The target is a DUF892 family protein from Microbacteriaceae.

Target sequence: MFARFETPEELFAYRLGSALTMENDSLQMLADLEKAALSEDVREMFRHHASQTRDQIDNLHEIFRVLGLTMTEARSPTTKKLVKEGNALLRKADEKLRDDIAVAAALRAEHHEISAYQSLVASARRLHPAQVVHLLSANLEQEQHTSEELAAKAKELARTM

Starting binder sequence: MTEFSKLVKELLKENGLEVEMEPTQIPRLAIVRVPKSDKEKAKRAYEILESLSDEYKFKVWFLDYDDGYYILARLKLN

Co-folded model of the target and the binder:
């Protein structure tokens, strides 16, 4: 069964639901990556980002409420597939490579999230009240900051391997 | 102005910073708006609110738009 969208508002609502699925999948991914990581500072990064992800889900809930929309998840398979790819590498890798693989997997997921929020922000600026744009922009800013932290860690790990 | 917006404005005033609040009907949300010409004021507002965020149970974000700086505070659910 395929959804058909006739208006920008319908597409926005669908994308909002897909972002909710994406963030729920990210929360699970971060829990799994924390367990897979070797060093405590990398584990703490994943715990911290999981806390931030919960804040982002709360922002999405507020947006659903503001728009009078039923909170409904929509299809978003990308994060699940990124997790599957990361897990395959972890199974093949020596223990000392775990942090590198886990950080890289998280970084790929963050870039997917940045892209999703950039689309939502652009659409919301045309379609919705400023408060909706602010909440989406807060999530985008958080994802951009997280990606910078992960990229810096990845660079550090490459130097010390 | 919502009760949370009033609280945020007062917290900043108590810490030496007078700010403009953007109006909102969302009870859990407070929005500080600062002109692009005054980035230092925006940074101070963010730093003050970040330092108080655990005590008063909100999250804070720094938003850098073309038309201004916005510091967004949102109450946590309990």
């Amino acid at each position: 069964m395929f959804a058909r969208f006739e208006t920008p508002e319908e597409l926005f609502a669908y994308r909002l639901g897909s972002a909710l699925t994406m963030e729920n999948d990210s929360l699970q991914m971060l829990a799994d990556l924390e367990k897979a990581a070797l060093s405590e500072d990398v584990r703490e990064m994943f715990r911290h980002h999981a806390s931030q992800t919960r804040d982002q889900i709360d922002n999405l809930h507020e947006i659903f409420r503001v728009l009078g929309l039923t909170m409904t998840e929509a299809r978003s398979p990308t994060t699940k597939k990124l997790v599957k790819e990361g897990n395959a590498l972890l199974r093949k890798a020596d223990e000392k490579l775990r942090d590198d693989i886990a950080v890289a997997a998280a970084l790929r997921a963050e870039h997917h999230e940045i892209s999703a929020y950039q689309s939502l922000v652009a659409s919301a600026r045309r379609l919705h009240p400023a408060q909706v744009v602010h909440l989406l922009s807060a999530n985008l800013e958080q994802e951009q900051h997280t990606s910078e932290e992960l990229a810096a860690k990845a660079k550090e790990l490459a130097r010390t391997m | 102005m919502t009760e949370f917006s009033k609280l945020v404005k007062e917290l900043l005033k108590e810490n030496g910073l007078e700010v403009e609040m953007e109006p909102t009907q969302i009870p859990r949300l407070a929005i500080v708006r600062v002109p692009k010409s005054d980035k230092e004021k925006a940074k101070r507002a963010y730093e003050i609110l970040e330092s108080l965020s655990d005590e008063y149970k909100f999250k804070v974000w720094f938003l850098d738009y073309d038309d201004g700086y916005y510091i967004l505070a949102r109450l946590k659910l309990n």

Every structure here, and every verdict on whether binding rises, falls or holds, comes from computation rather than measurement.

We begin by making Tyr65Met/Leu72Glu in the binder, which ranks far worse than its parent, the starting design. In that parent, Tyr65 hydrogen-bonds to the target's His134 and Ser137, while Leu72 lies against target His134 and Leu135. The mutant cannot be placed reliably, but burying a charge at a greasy contact is a plausible cost.

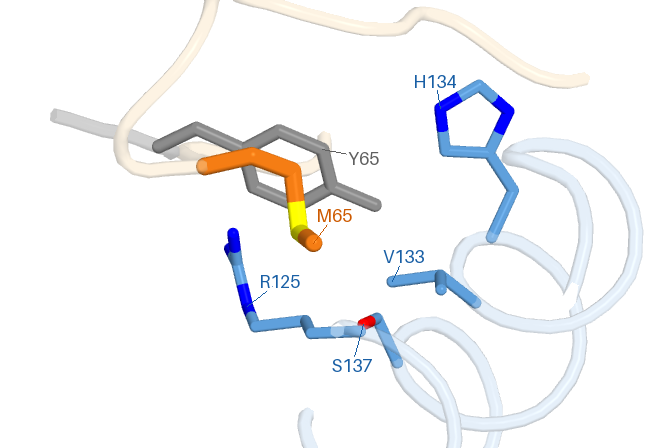
Tyr65Met near target His134 and Ser137, with the old side chain gray, the new one orange and target residues blue. Each close-up shows one of several predicted models, with close polar atoms joined by dashes; only those that persist from model to model count as bonds in the text.

Round two, Ile31His/Trp61Leu/Leu63Met/Tyr70Arg, is predicted to weaken binding greatly. The binder's Ile31, Leu63 and Tyr70 all rest on target His134, and its Trp61 spans target Asn59 and Ala138. Again no dependable complex emerges, perhaps because so much of the nonpolar face changes together.

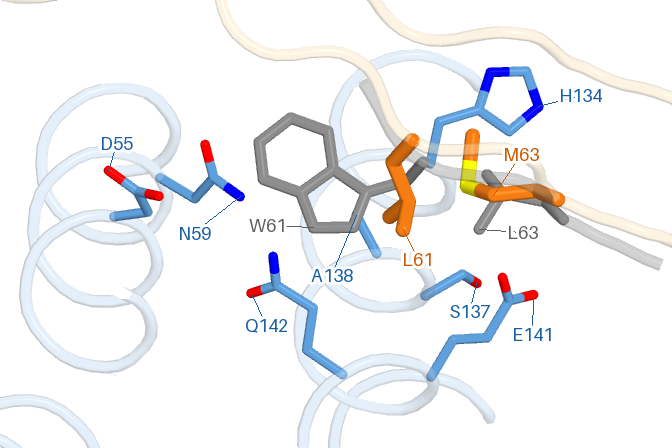
Leu63Met and Trp61Leu beside target Asn59, His134, Ser137 and Ala138.

Glu22Gln/Leu63Met/Leu72Ile also ranks much worse. Gln22 loses the glutamate's hydrogen bond to target His134, Met63 trades that histidine for target Glu141, and Ile72 lets go of target Leu135. Two salt bridges disappear elsewhere, suggesting that even conservative swaps can unsettle the fit.

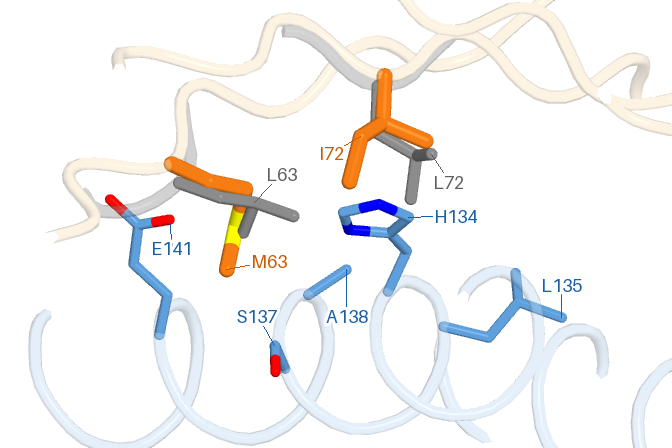
Leu63Met and Leu72Ile with target His134, Leu135 and Glu141.

In round four, Gln25Thr/Phe62Tyr/Leu77Arg is predicted to strengthen binding, and it becomes the parent. Gln25 only grazed target Gln131, whereas Thr25 hydrogen-bonds to it, including through the backbone. Arg77 keeps the leucine's contact with target Asp58, adding a salt bridge there and a hydrogen bond to target His61. Position 62 stays peripheral. Either set of new polar contacts could explain the gain.

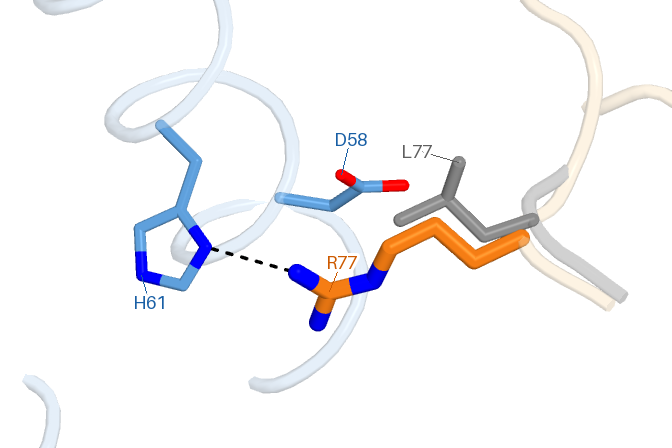
Leu77Arg next to target Asp58 and His61.

Next, Glu22Asp/Arg28Ala/Arg74Ile ranks far below this new parent. The binder's Arg28 paired with target Asp58 and Glu62, and its Arg74 with target Asp55 and Asp58. Alanine and isoleucine offer those acids no countercharge, which is the likely problem. The shorter Asp22 also loses hold of target His134.

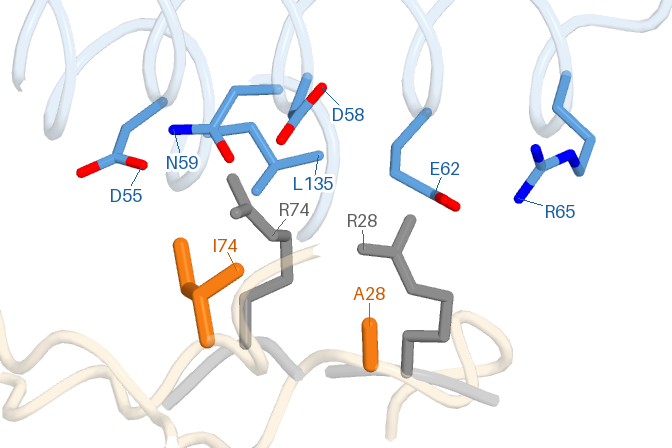
Arg74Ile and Arg28Ala facing target Asp55, Asp58 and Glu62.

Round six, Leu7Lys/Thr24Val/Ile31Val/Gly68Ala, ranks better and is carried forward. Val24 replaces a hydrogen bond to target Gln131 with packing, and the smaller Val31 still reaches target His134. Positions 7 and 68 have no lasting contact with the target. Elsewhere, the binder's Ile26 gains a backbone hydrogen bond to target Gln131, and its Asp66 a salt bridge to target Arg125. We cannot credit any single mutation.

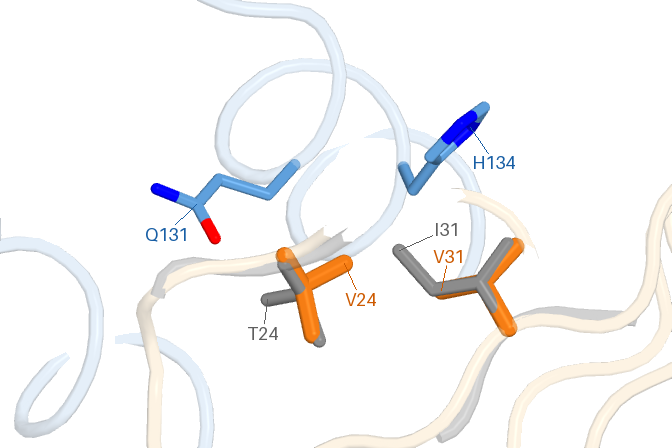
Ile31Val and Thr24Val with target Gln131 and His134.

With Arg28Gln/Leu63Val, predicted binding weakens sharply. Neutral Gln28 gives up both salt bridges and merely brushes target Glu62. Val63 retains the target's Ser137 and Ala138 but falls short of its His134 and Glu141. Lost charge and lost reach may both contribute.

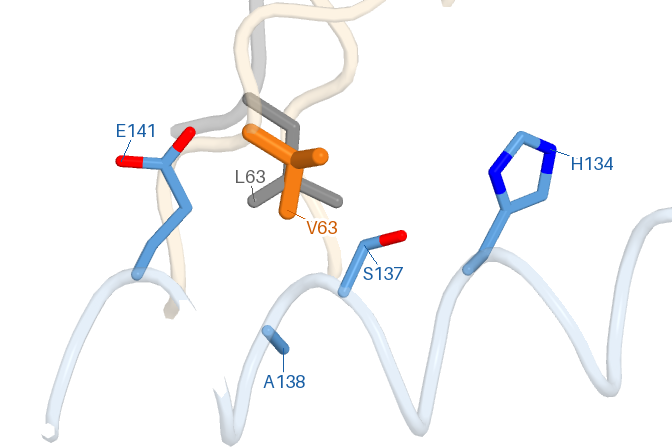
Leu63Val against target His134, Ser137, Ala138 and Glu141.

Arg28Glu/Trp61Leu ranks far worse too. The charge reversal puts an acid beside target Glu62, presumably turning attraction into repulsion, and the binder's Arg74 loses its bridge to target Asp58. Leu61 keeps target Ala138 but drops the tryptophan's contact with target Asn59.

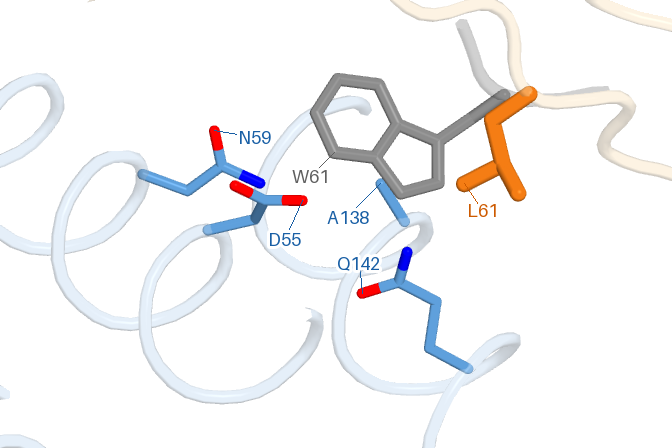
Trp61Leu near target Asn59 and Ala138.

Round nine brings Arg28Ile/Leu29His/Leu63Met/Arg77Glu and a steep fall in rank. The binding geometry is uncertain, so we reason from the parent. Two arginines that paired with target Asp58 are gone, one replaced by an acid, and a polar histidine replaces the leucine that touched target Leu135.

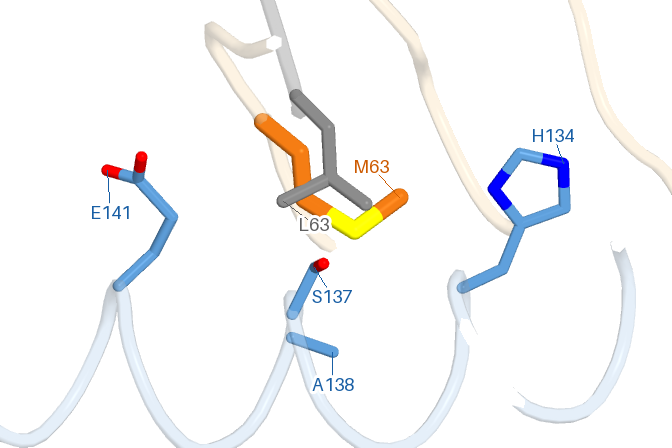
Leu63Met alongside target His134, Ser137, Ala138 and Glu141.

Val31Ile/Ala68Gly/Arg77Leu restores three starting residues and is predicted to weaken binding. Ile31 meets target His134 just as valine did, and position 68 remains out of contact. Leu77 still leans on target Asp58 but cannot form a salt bridge, and the binder's Asp66 parts from target Arg125. This fits a benefit from Arg77 without isolating it.

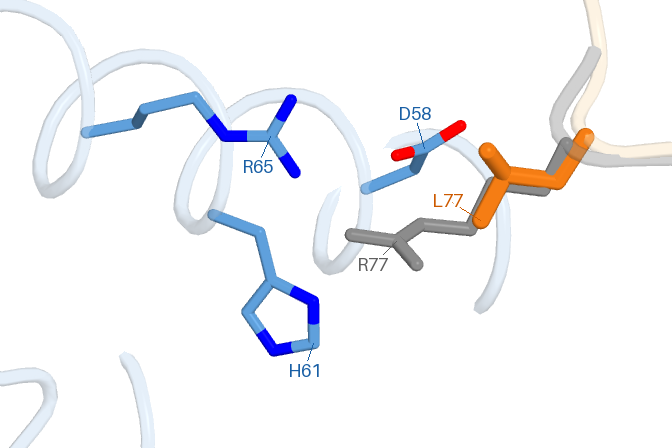
Arg77Leu with target Asp58, His61 and Arg65.

Glu22Arg/Asp66Glu leaves the ranking essentially unchanged, and we keep the parent. Neither new side chain holds on to the target, so the hydrogen bond to its His134 and the salt bridge to its Arg125 both vanish. Apparently these two contacts are dispensable.

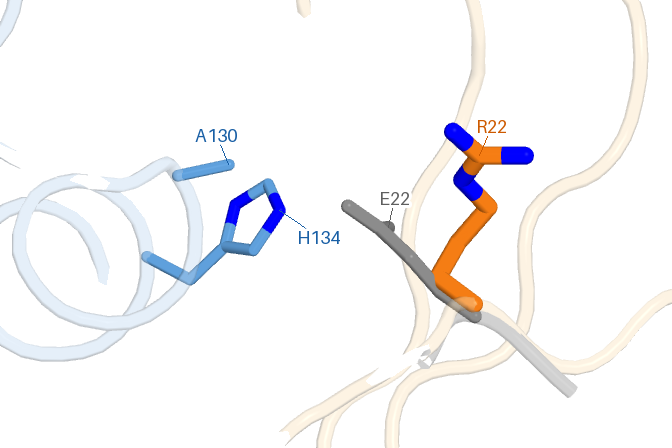
Glu22Arg near target Ala130 and His134.

In round twelve, Arg28Asn/Leu63Tyr/Arg74Leu ranks much worse. Tyr63 adds a hydrogen bond to target His134, though it loses target Ala138. Meanwhile Asn28 disengages and Leu74 only skims target Asn59. As in round five, removing both arginines from the target's acidic patch probably costs a great deal.

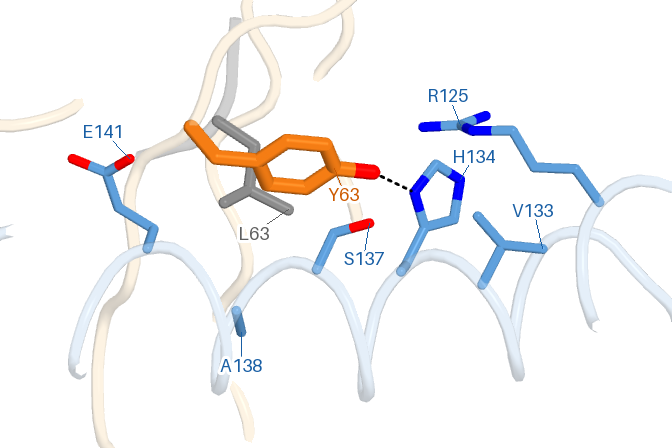
Leu63Tyr among target His134, Ser137, Ala138 and Glu141.

For Val31Leu/Leu63Phe, the prediction is far weaker binding, with no trustworthy arrangement of the two chains. Both mutations enlarge side chains that sat against target His134. Crowding is a reasonable guess, since both remain hydrophobic.

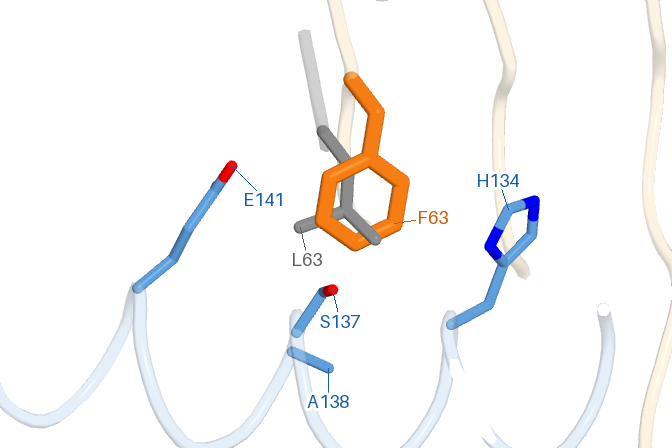
Leu63Phe by target His134, Ser137, Ala138 and Glu141.

Leu29Lys/Leu63Ile/Leu75Ile/Arg77Leu likewise ranks far worse and yields no reliable complex. Lysine brings charge to a position that touched target Leu135, Ile63 reshapes the contact along that same helix, and Leu77 forfeits the bridge to target Asp58. Leu75 was hardly involved. Any of several mutations could be responsible.

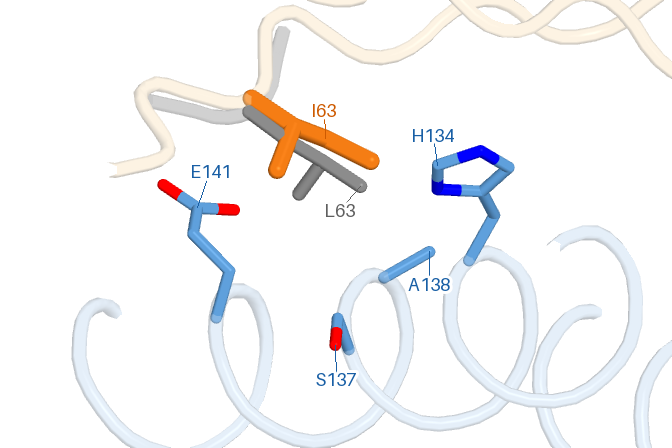
Leu63Ile laid onto the parent's pose, with target His134, Ser137, Ala138 and Glu141.

Round fifteen, Glu22Asn/Arg28Tyr/Leu63Asn/Arg77His, is predicted to weaken binding severely, and its docking is again unresolved. Tyrosine and a mostly neutral histidine are poor substitutes for arginines facing target Asp58. Asn63 also puts a polar amide where leucine packed on the target's helix.

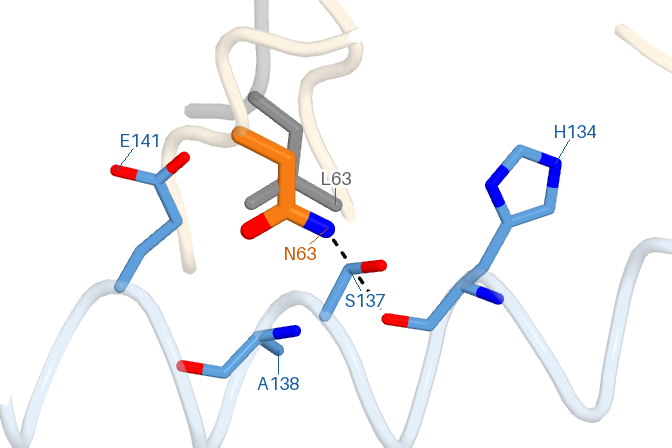
Leu63Asn beside target His134, Ser137, Ala138 and Glu141.

Glu22Gln/Val31Gly/Tyr70Ala falls far below the parent. All three positions touched target His134, but now Gly31 has no side chain to offer, and Gln22 and Ala70 scarcely reach it. Since round eleven tolerated losing Glu22, the missing bulk at 31 and 70 is the likelier cause.

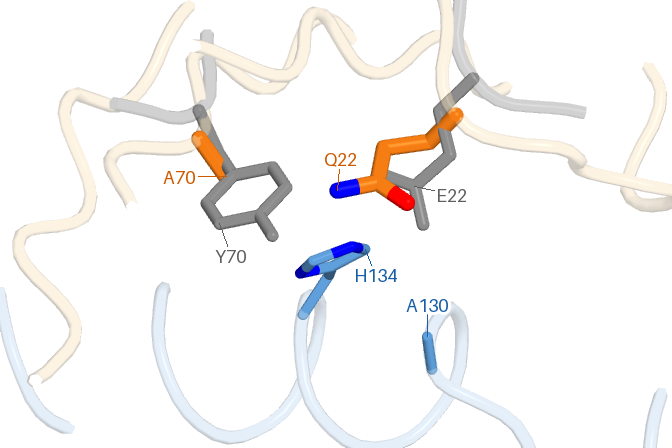
Glu22Gln and Tyr70Ala around target Ala130 and His134.

Leu29Val/Tyr65Leu is predicted to strengthen binding and becomes the parent. Val29 has only a faint contact with target Leu135, where leucine packed. Leu65 gives up the tyrosine's hydrogen bond to target His134 and its packing on target Val133 and Ser137. The binder's Leu72 regains target Leu135, and its Glu22 now packs on target His134, but the contacts do not clearly explain the improvement. The result does cast more suspicion on Leu72Glu in round one.

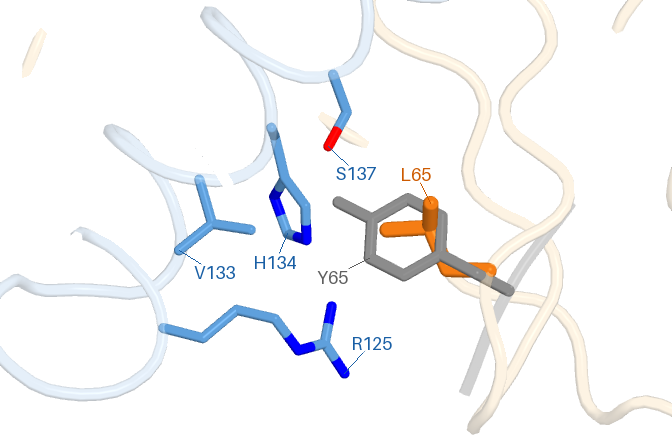
Tyr65Leu with target Arg125, Val133, His134 and Ser137.

In round eighteen, Arg28Lys/Trp61Asn ranks far worse. Asn61 still touches target Ala138 and adds a hydrogen bond to target Glu141, but offers much less surface than tryptophan. Lys28 keeps the positive charge yet makes no stable contact, suggesting that arginine's length and forked tip matter too.

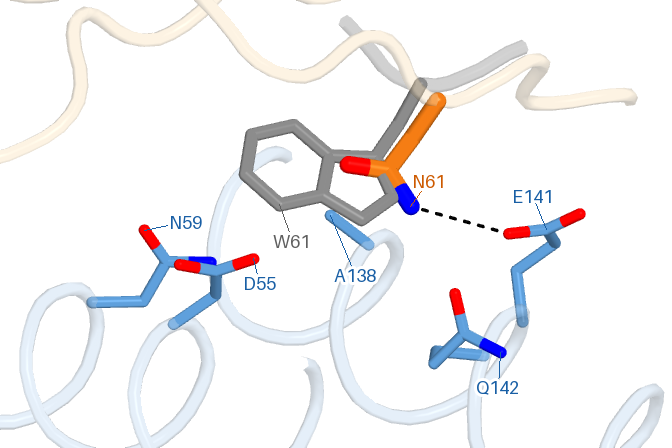
Trp61Asn near target Ala138 and Glu141.

The best design is therefore the one from round seventeen, which also carries the mutations of rounds four and six. It ranks far better than the start, and its interface is predicted with confidence.

Final binder sequence: MTEFSKKVKELLKENGLEVEMEPVTIPRVAVVRVPKSDKEKAKRAYEILESLSDEYKFKVWYLDLDDAYYILARLKRN

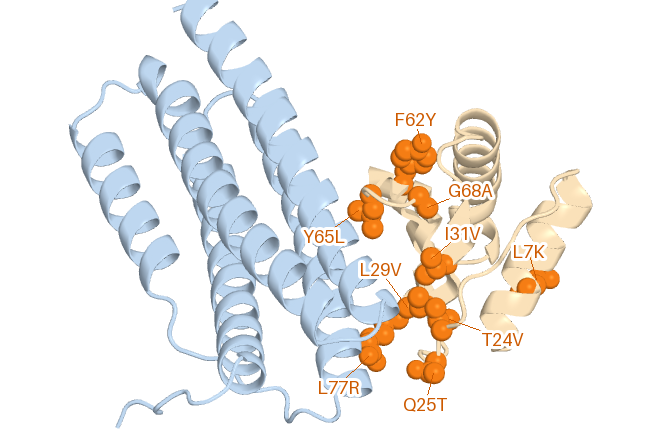
The whole final complex, with the target pale blue, the binder pale orange and side chains that differ from the start as orange spheres.

So what does this target want? The predictions favor, first, positive charge facing its acidic helix. The binder's Arg28 and Arg77 pair with target Asp58 and Glu62, its Arg74 with target Asp55 and Asp58, and its Lys59 with target Asp55. Every variant replacing Arg28 or Arg74 ranks far worse, though always alongside other mutations.

Second, they favor closely fitted nonpolar and aromatic side chains around the target's His134, Leu135, Ser137 and Ala138. That means Trp61, Leu63, Tyr70 and Leu72 on the binder's strands, with valine or isoleucine at 31. Leu63 is never changed alone, but every variant that replaces it ranks far worse, whether the substitute is smaller, larger or similar.

Third, they favor a binder loop holding target Gln131 through hydrogen bonds from Thr25 and Ile26, with Ile26 also packing on target Glu62 and Val66.

Binder positions 22 and 66 appear more forgiving, and 29 and 65 accept smaller hydrophobic residues. The predictions argue against putting acids opposite the acidic patch, placing charged or polar groups in the nonpolar face, and either stripping or crowding the side chains around target His134.